# A nanobody against a Leptospiraceae anti-sigma factor antagonist

The target, an anti-sigma factor antagonist from Leptospiraceae or possibly one domain of it: MVIRETSSNQVVVITIEGEVDLYNAKELKDILDDKMRKHQYEIVVNLEKVPFMDSSGIGTLVTAMYKLKKYHGNLKVCSVHGSVAKVFKMTGMESHLEVFDTEEMAVQSLISERNSHSD

The starting nanobody: QVQLQESGGGLVQAGGSLRLSCAASGRTDSISVVGWFRQAPGKEREFVAAISRLFDSTKYVDSVKGRFTISRDNSKNTVYLEMNSLKPEDTAVYYCGAVLGLFQLNLKPSDVAYWGQGTQVTVSS

Predicted structure:
Amino acid sequence: MVIRETSSNQVVVITIEGEVDLYNAKELKDILDDKMRKHQYEIVVNLEKVPFMDSSGIGTLVTAMYKLKKYHGNLKVCSVHGSVAKVFKMTGMESHLEVFDTEEMAVQSLISERNSHSD
Amino acid sequence: QVQLQESGGGLVQAGGSLRLSCAASGRTDSISVVGWFRQAPGKEREFVAAISRLFDSTKYVDSVKGRFTISRDNSKNTVYLEMNSLKPEDTAVYYCGAVLGLFQLNLKPSDVAYWGQGTQVTVSS
């Protein structure tokens, strides 16, 4: 599992490449917790290059999303496909996480939410 | 641009059935969720059912569960609403709506990017 970070307009984009499972989900959790410690509360997770993610991986994302909401932030997901989409449906987590077709739409959605709250 | 066309509305007696169609054209690959909404005279447009393109999951308002079934046919870019055991309170104009890029089934009218023109469903007692 390889994780890359970019940021634009105060939104952190975490791009994951490779499989996410019980054995490496802690690495993802630690990265997300580090963003919260650094006061980076607006996160997009890009799953385009993730061929497999189990329920522990998805649970890590859901847990981080709820933590971020306590700081008036959020976590959104994009580019879910293949077996990962099936795991989202099987676990019911597609009703908990906002899933976007593209990274650009997920980023723009966070910017729009920020502007609505800071009006 | 996306265009949506509803069809299949009409007059039916209570207990009867209708099948609504929502045919999509244009940039249909951008559609993430299709929802059915309805609006009775003097009321706000309300959510009826939705289906996700990616997950194939569905959601229904409680008043139609067990009576209505939403489905889709990707080869025709068409979403269907099969309405069974129709009641007079189901009388409304039915609209399909397309959501772009967000795969969420908890829809409000404000989530819809493109609306159809509507099709009248009238259920007589």

The site combines helix residues of the target, including Ala85, Phe88, Lys89 and Glu94, with its loop residues Val80 and Glu98 to Asp101. The nanobody meets it with two loops, CDR2 and CDR3. Numbering runs sequentially along each chain and follows no antibody scheme.

All structures and binding outcomes here are computer predictions, not laboratory measurements. Every edit is to the nanobody, and each mutant is compared with the parent, the best design up to that point.

## The CDR2 and CDR3 contacts

What happens with Arg53Ala in CDR2 and Ala113Asp in CDR3? Computed binding goes down, and the parent stays. Arg53 forms a salt bridge with target Asp101, which alanine cannot make, while Ala113 has no steady target contact. The lost charge pair is the likelier cause, but the mutant has no reliable pose to confirm it.

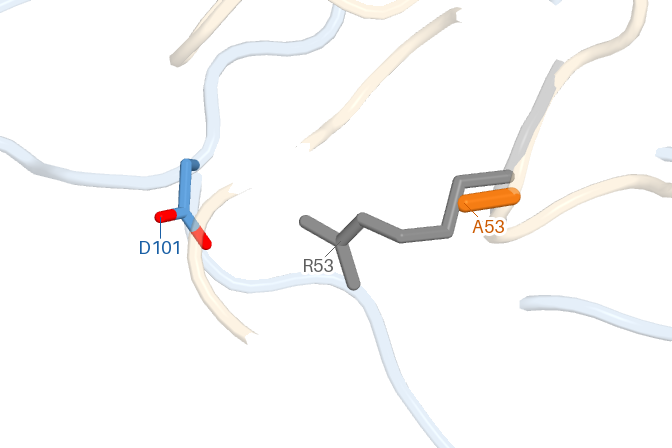
Arg53Ala beside target Asp101, with the old side chain gray, the new one orange and target residues blue. The close-ups each come from a single predicted structure, whose polar contacts are dashed; the text counts only contacts that most of the models share.

How does Leu54Gly fare with Gly101Ala? Computed binding drops sharply, and neither edit is kept. Leu54 rests on target Val80 and Ala85, and glycine removes that hydrophobic cover. Gly101 hydrogen-bonds backbone to backbone with target Asp101, where an added methyl might strain the loop. With the pose now uncertain, either edit could be responsible.

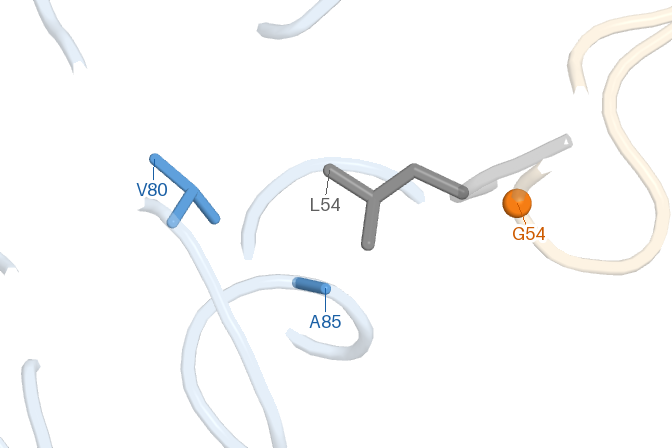
Leu54Gly, overlaid on the parent's pose, near target Val80 and Ala85.

What about Phe55Tyr with Phe103Ala? Computed binding goes far down, with no dependable pose, so the parent remains. Phe55 sits against target Ala85, Phe88, Glu94 and Val99, and its backbone bonds to target Lys89. Phe103 pairs its backbone with target Val99 and lies across target Val99, Phe100 and Asp101. A hydroxyl may fit poorly in the first, mostly nonpolar patch, and alanine leaves the second largely bare.

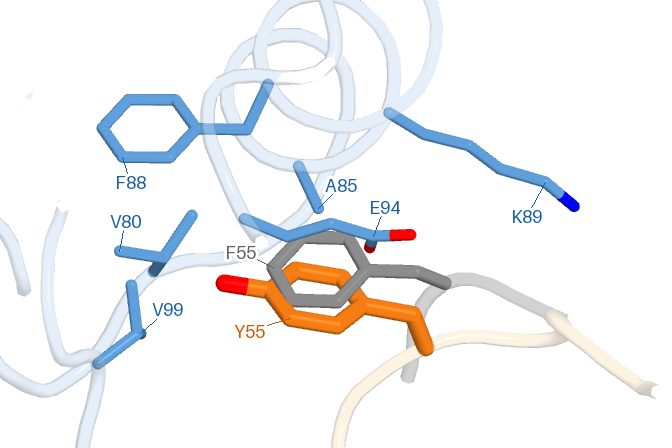
Phe55Tyr among target Ala85, Phe88, Lys89, Glu94 and Val99.

And Gly101Ala together with Phe103Tyr? The result is a steep fall in computed binding, and both are dropped. These two positions supply the backbone bonds to target Asp101 and Val99. Tyrosine preserves the ring, so suspicion falls on the alanine, though the mutant cannot be placed reliably and the edits are not separated.

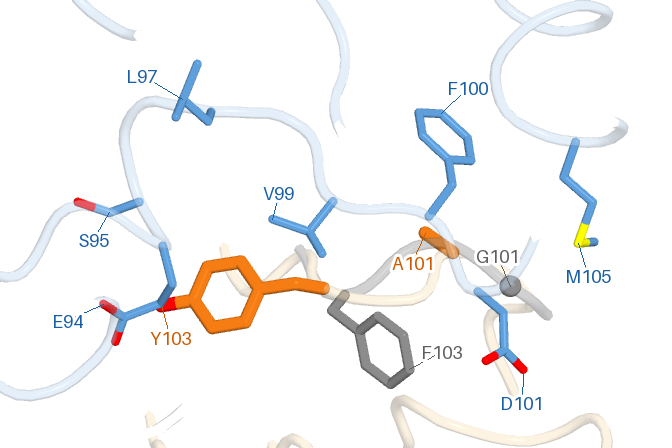
Phe103Tyr and Gly101Ala, overlaid on the parent's pose, near target Val99, Phe100 and Asp101.

Where do Leu54Tyr and Asp56Leu take the design? Computed binding ends far below the parent's, which stands. Tyrosine may be too bulky for leucine's place on target Val80 and Ala85. Asp56 only grazes target Lys89, but leucine gives up any attraction to that positive charge. No clear pose emerges to distinguish these explanations.

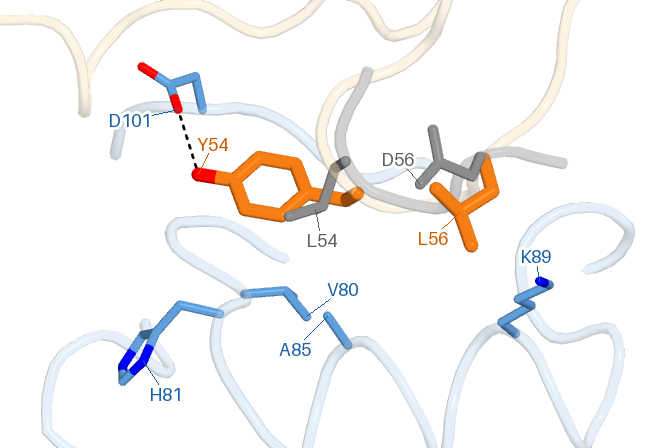
Leu54Tyr and Asp56Leu near target Val80, Ala85 and Lys89.

What comes of Leu54Gly with Phe103Arg? Computed binding goes down a long way, and the mutant is discarded. Arginine could in principle pair with target Asp101, but no settled pose shows it doing so. The mutant also sheds hydrophobic packing in both loops, leucine's on target Val80 and Ala85 and the ring's on target Val99 and Phe100.

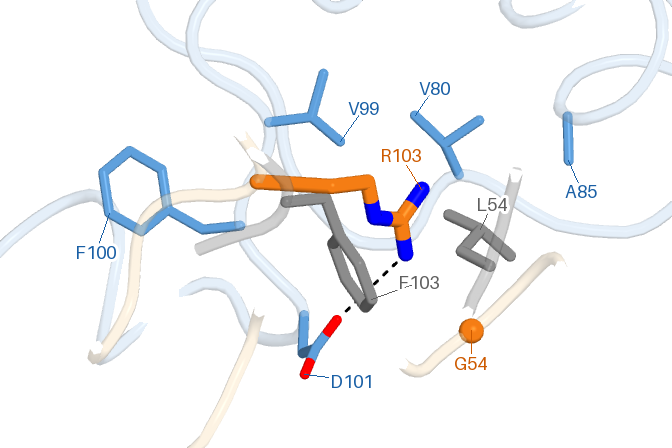
Phe103Arg and Leu54Gly with target Val80, Ala85, Val99, Phe100 and Asp101.

How do Leu102Ser and Phe103Lys do? They lower computed binding greatly and are left behind. Leu102 leans on target Glu98 and Phe100, next to the ring of Phe103. A short serine and a flexible, charged lysine probably cover this surface poorly, although the mutant's pose is unresolved.

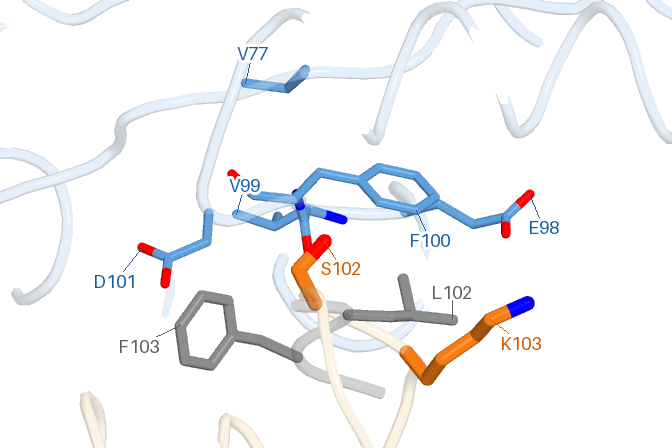
Leu102Ser and Phe103Lys, overlaid on the parent's pose, along target Glu98 to Asp101.

## Around the target's Glu98 to Asp101 stretch

What follows from Leu102Arg and Gln104Asn? Computed binding goes up, and this mutant becomes the parent. Arg102 still lies against target Phe100, as leucine did, and now forms a salt bridge with target Glu98. A long side chain with a positive tip suits an aromatic ring beside an acid. Position 104 only brushes target Glu98 before and after, so arginine is the likelier source of the gain.

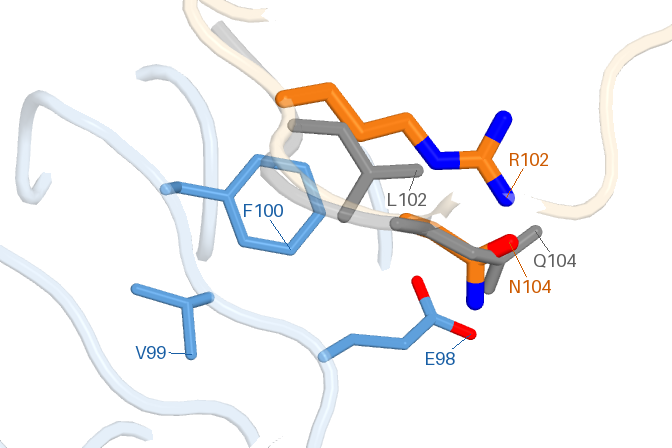
Leu102Arg and Gln104Asn beside target Glu98, Val99 and Phe100.

What is the effect of Phe55Ser with Asn104Asp? Computed binding plunges, leaving the parent in place. Serine cannot fill the ring's space among target Ala85, Phe88, Glu94 and Val99, and aspartate brings a negative charge to a position near target Glu98. Both may hurt, and the pose is too uncertain to say which matters more.

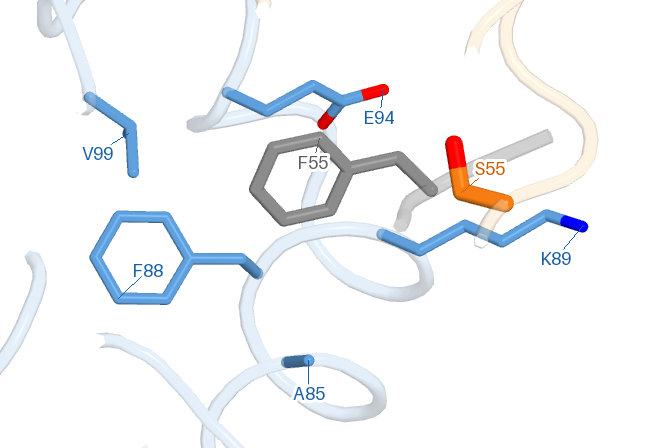
Phe55Ser, overlaid on the parent's pose, among target Ala85, Phe88, Lys89, Glu94 and Val99.

How does the design respond to Phe103Asn and Val112Tyr, both in CDR3? Computed binding rises, and both edits carry forward. Asn103 keeps the backbone pairing and packing with target Val99 but loses the ring's packing on target Phe100 and Asp101. In exchange it adds hydrogen bonds to target Asp101 and the backbone of target Val99, which plausibly outweigh the loss. Position 112 has no steady target contact in either form, so the contacts reveal no role for it.

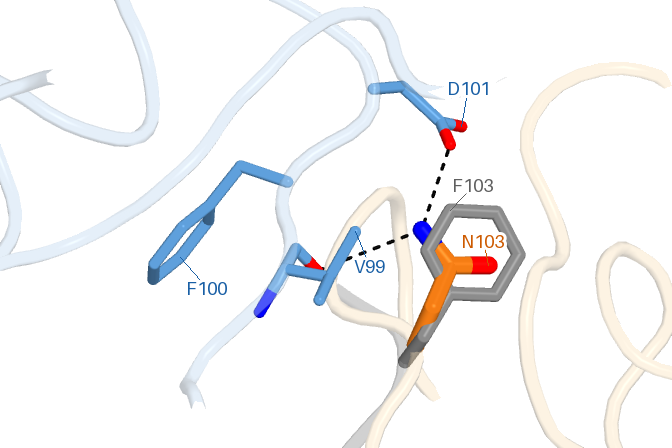
Phe103Asn against target Val99, Phe100 and Asp101.

What do Arg102Tyr and Asn104Asp bring? Computed binding goes down heavily, and the parent is retained. Tyr102 touches target Glu98 and Phe100, but offers the glutamate a hydrogen bond in place of a salt bridge. Asn104 has come to rest on that glutamate in the parent, and aspartate puts a like charge beside it. Nanobody Asn103 also loses its packing and extra hydrogen bond with target Val99. Trading attraction for repulsion probably unsettles the loop.

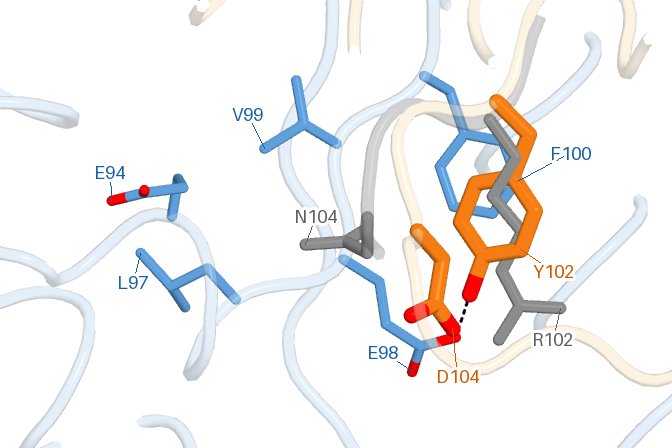
Arg102Tyr and Asn104Asp near target Glu98, Val99 and Phe100.

What about Leu100Val with Asn103Tyr? Up goes computed binding, making this the new parent. Tyr103 keeps the backbone pairing and packing with target Val99 and the hydrogen bond to target Asp101. It gives up the extra bond to Val99 but adds packing on Asp101, so combining a ring with a polar group may be its advantage. Position 100 only skims target Met105 either way, and the gain comes despite nanobody Arg102 now lying near the like charge of target Lys76. Tyrosine's showing here strengthens the case against Gly101Ala in their earlier pairing, though the parent has changed.

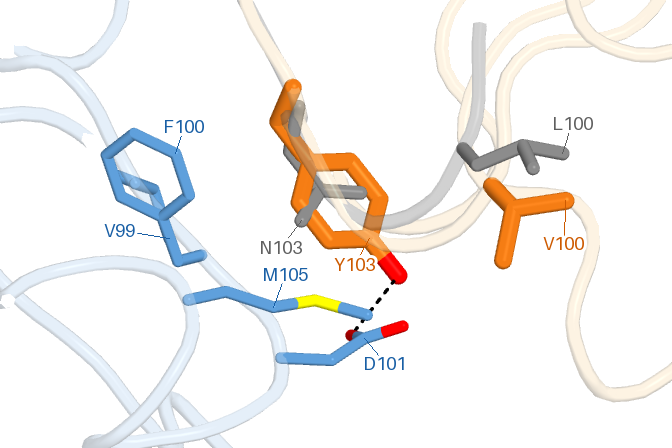
Asn103Tyr and Leu100Val with target Val99, Phe100, Asp101 and Met105.

Where does Val100Leu with Gly101Glu lead? Computed binding declines, and neither is adopted. Leu100 loses valine's faint touch on target Met105. Glu101 retains the backbone bond to target Asp101, presses against target Asp101 and Met105, and hydrogen-bonds to target Thr102. These added contacts do not explain the decline. An acid beside an acid, or the loss of glycine's backbone freedom, might, as might the return to leucine.

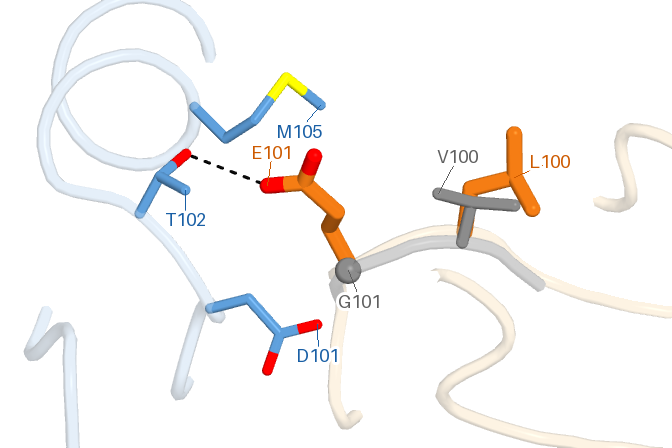
Gly101Glu and Val100Leu near target Asp101, Thr102 and Met105.

## The helical patch and its neighboring loops

How do Ser57Gln and Asn104Asp fare together? There is a large drop in computed binding, and the parent stays. Gln57 touches and hydrogen-bonds to target Glu94 just as serine does, and nanobody Phe55 even gains contact with target Val80. Asp104, however, loses asparagine's steady contact with target Glu98, perhaps through repulsion. Aspartate here has now accompanied a large loss with three different partners, making it the main suspect.

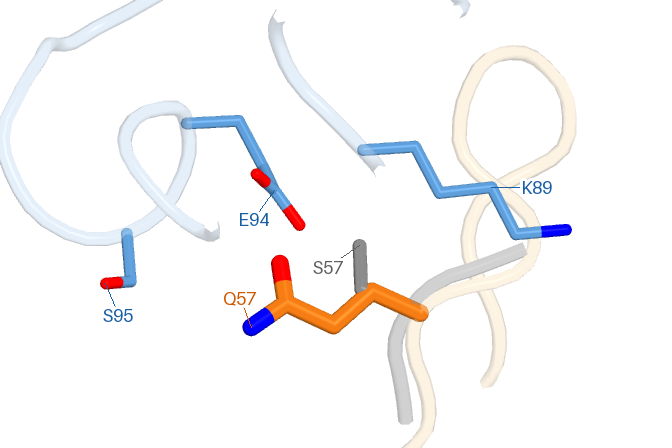
Ser57Gln near target Lys89, Glu94 and Ser95.

What happens with Leu54Ala and Arg102Asn? Computed binding sinks far below the parent's, and both are set aside. Ala54 no longer reaches target Val80 and scarcely meets target Ala85, although nanobody Phe55 picks up contact with Val80. Asn102 stays on target Phe100 and escapes the like charge of target Lys76, but forfeits the salt bridge to target Glu98. The lost packing and charge pair apparently outweigh these compensations.

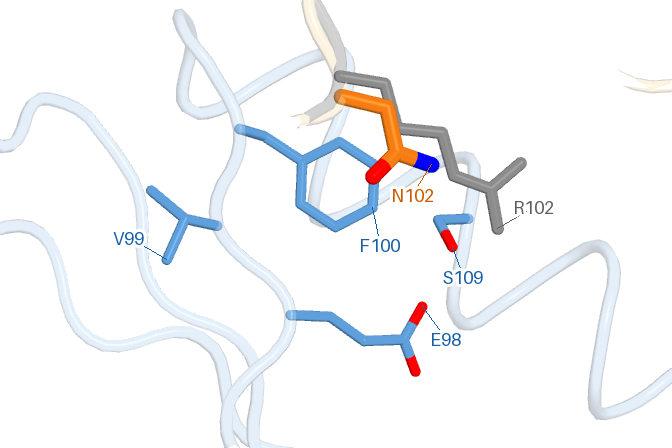
Arg102Asn near target Glu98, Val99 and Phe100.

What is the outcome of Gly101Gln with Tyr103Ser? Computed binding goes down steeply, with no trustworthy pose, and the parent holds. Glutamine adds bulk where glycine's backbone meets target Asp101. Serine keeps a hydroxyl, but may be too short to both pack on target Val99 and bond to target Asp101, as asparagine and tyrosine do.

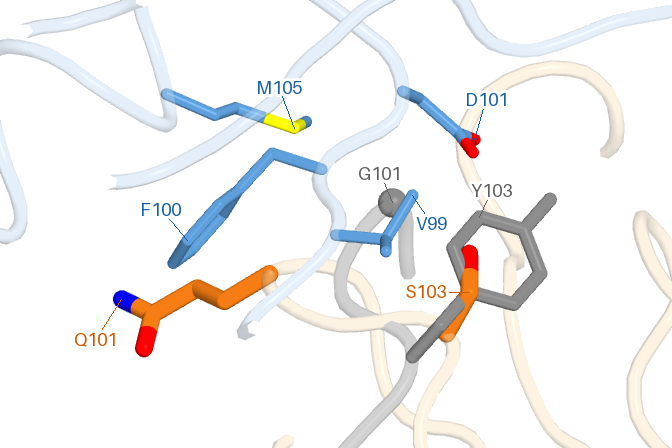
Tyr103Ser and Gly101Gln with target Val99, Phe100, Asp101 and Met105.

And Leu54Phe with Tyr103Ile? The pair cuts computed binding severely and is not kept. Phenylalanine is hydrophobic like leucine, but its rigid ring may sit badly on target Val80 and Ala85. Isoleucine has neither a ring nor a polar group to offer target Asp101. Without a firm pose, both explanations remain guesses.

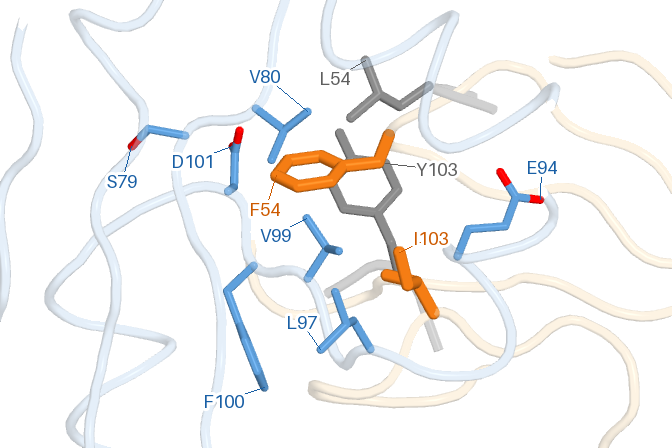
Tyr103Ile and Leu54Phe with target Val80, Val99, Phe100 and Asp101.

What do Phe55Val and Ser57Asn do? Computed binding falls a long way, so the parent is unchanged. Valine is probably too small to span target Ala85, Phe88, Glu94 and Val99. Asparagine could in principle keep serine's hydrogen bond to target Glu94, as glutamine did. That points toward the missing ring, though the mutant has no convincing pose.

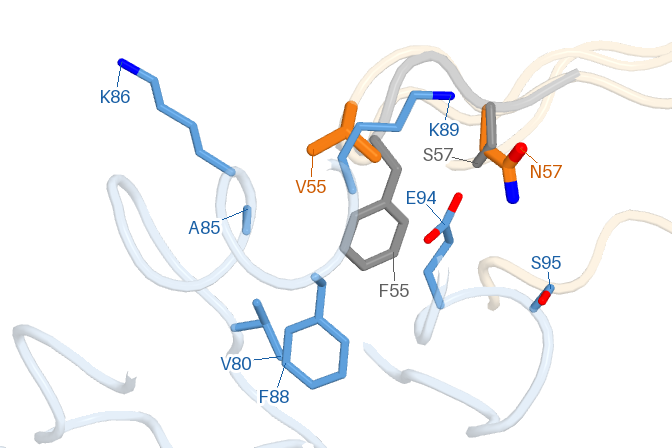
Phe55Val and Ser57Asn, overlaid on the parent's pose, near target Ala85, Phe88, Lys89 and Glu94.

## What the target wants

The best design is the mutant made by Leu100Val and Asn103Tyr. Relative to the start it carries Leu100Val, Leu102Arg, Phe103Tyr, Gln104Asn and Val112Tyr. Its computed binding is far higher, and its interface is predicted with confidence.

Its sequence: QVQLQESGGGLVQAGGSLRLSCAASGRTDSISVVGWFRQAPGKEREFVAAISRLFDSTKYVDSVKGRFTISRDNSKNTVYLEMNSLKPEDTAVYYCGAVVGRYNLNLKPSDYAYWGQGTQVTVSS

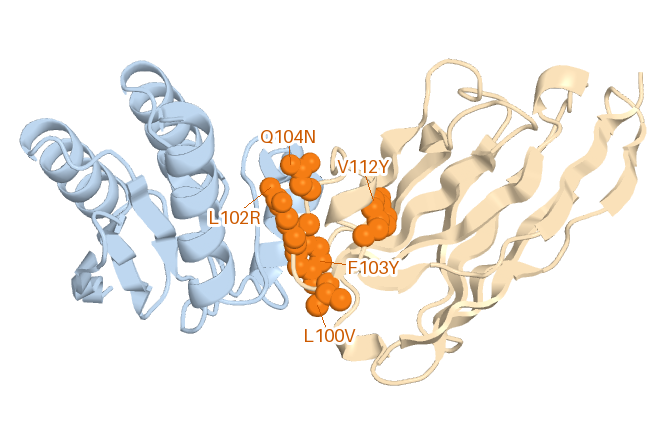
The final complex, with the target pale blue, the nanobody pale orange and side chains that differ from the start as orange spheres.

Because edits came in pairs, preferences at single positions are inferences. In CDR2, the predictions favor the starting residues. Arg53 supplies a positive charge for target Asp101, Leu54 a medium aliphatic side chain for target Val80 and Ala85, and Ser57 a hydrogen bond for target Glu94. Phe55 lays a nonpolar ring across the patch around target Phe88.

In CDR3, they favor backbone pairing with target Asp101 and Val99, through glycine at 101 and a residue at 103 that both packs and hydrogen-bonds, such as tyrosine or asparagine. Arginine at 102 serves target Glu98 and Phe100 together, and a neutral asparagine at 104 rests on that glutamate. Val100 and Tyr112 accompany gains but have no clear interface role.

The predictions argue against shrinking or enlarging Leu54, replacing Phe55, adding a side chain at nanobody position 101 and giving up either salt bridge. They also disfavor negative charge facing the target's acidic stretch, especially aspartate at nanobody position 104.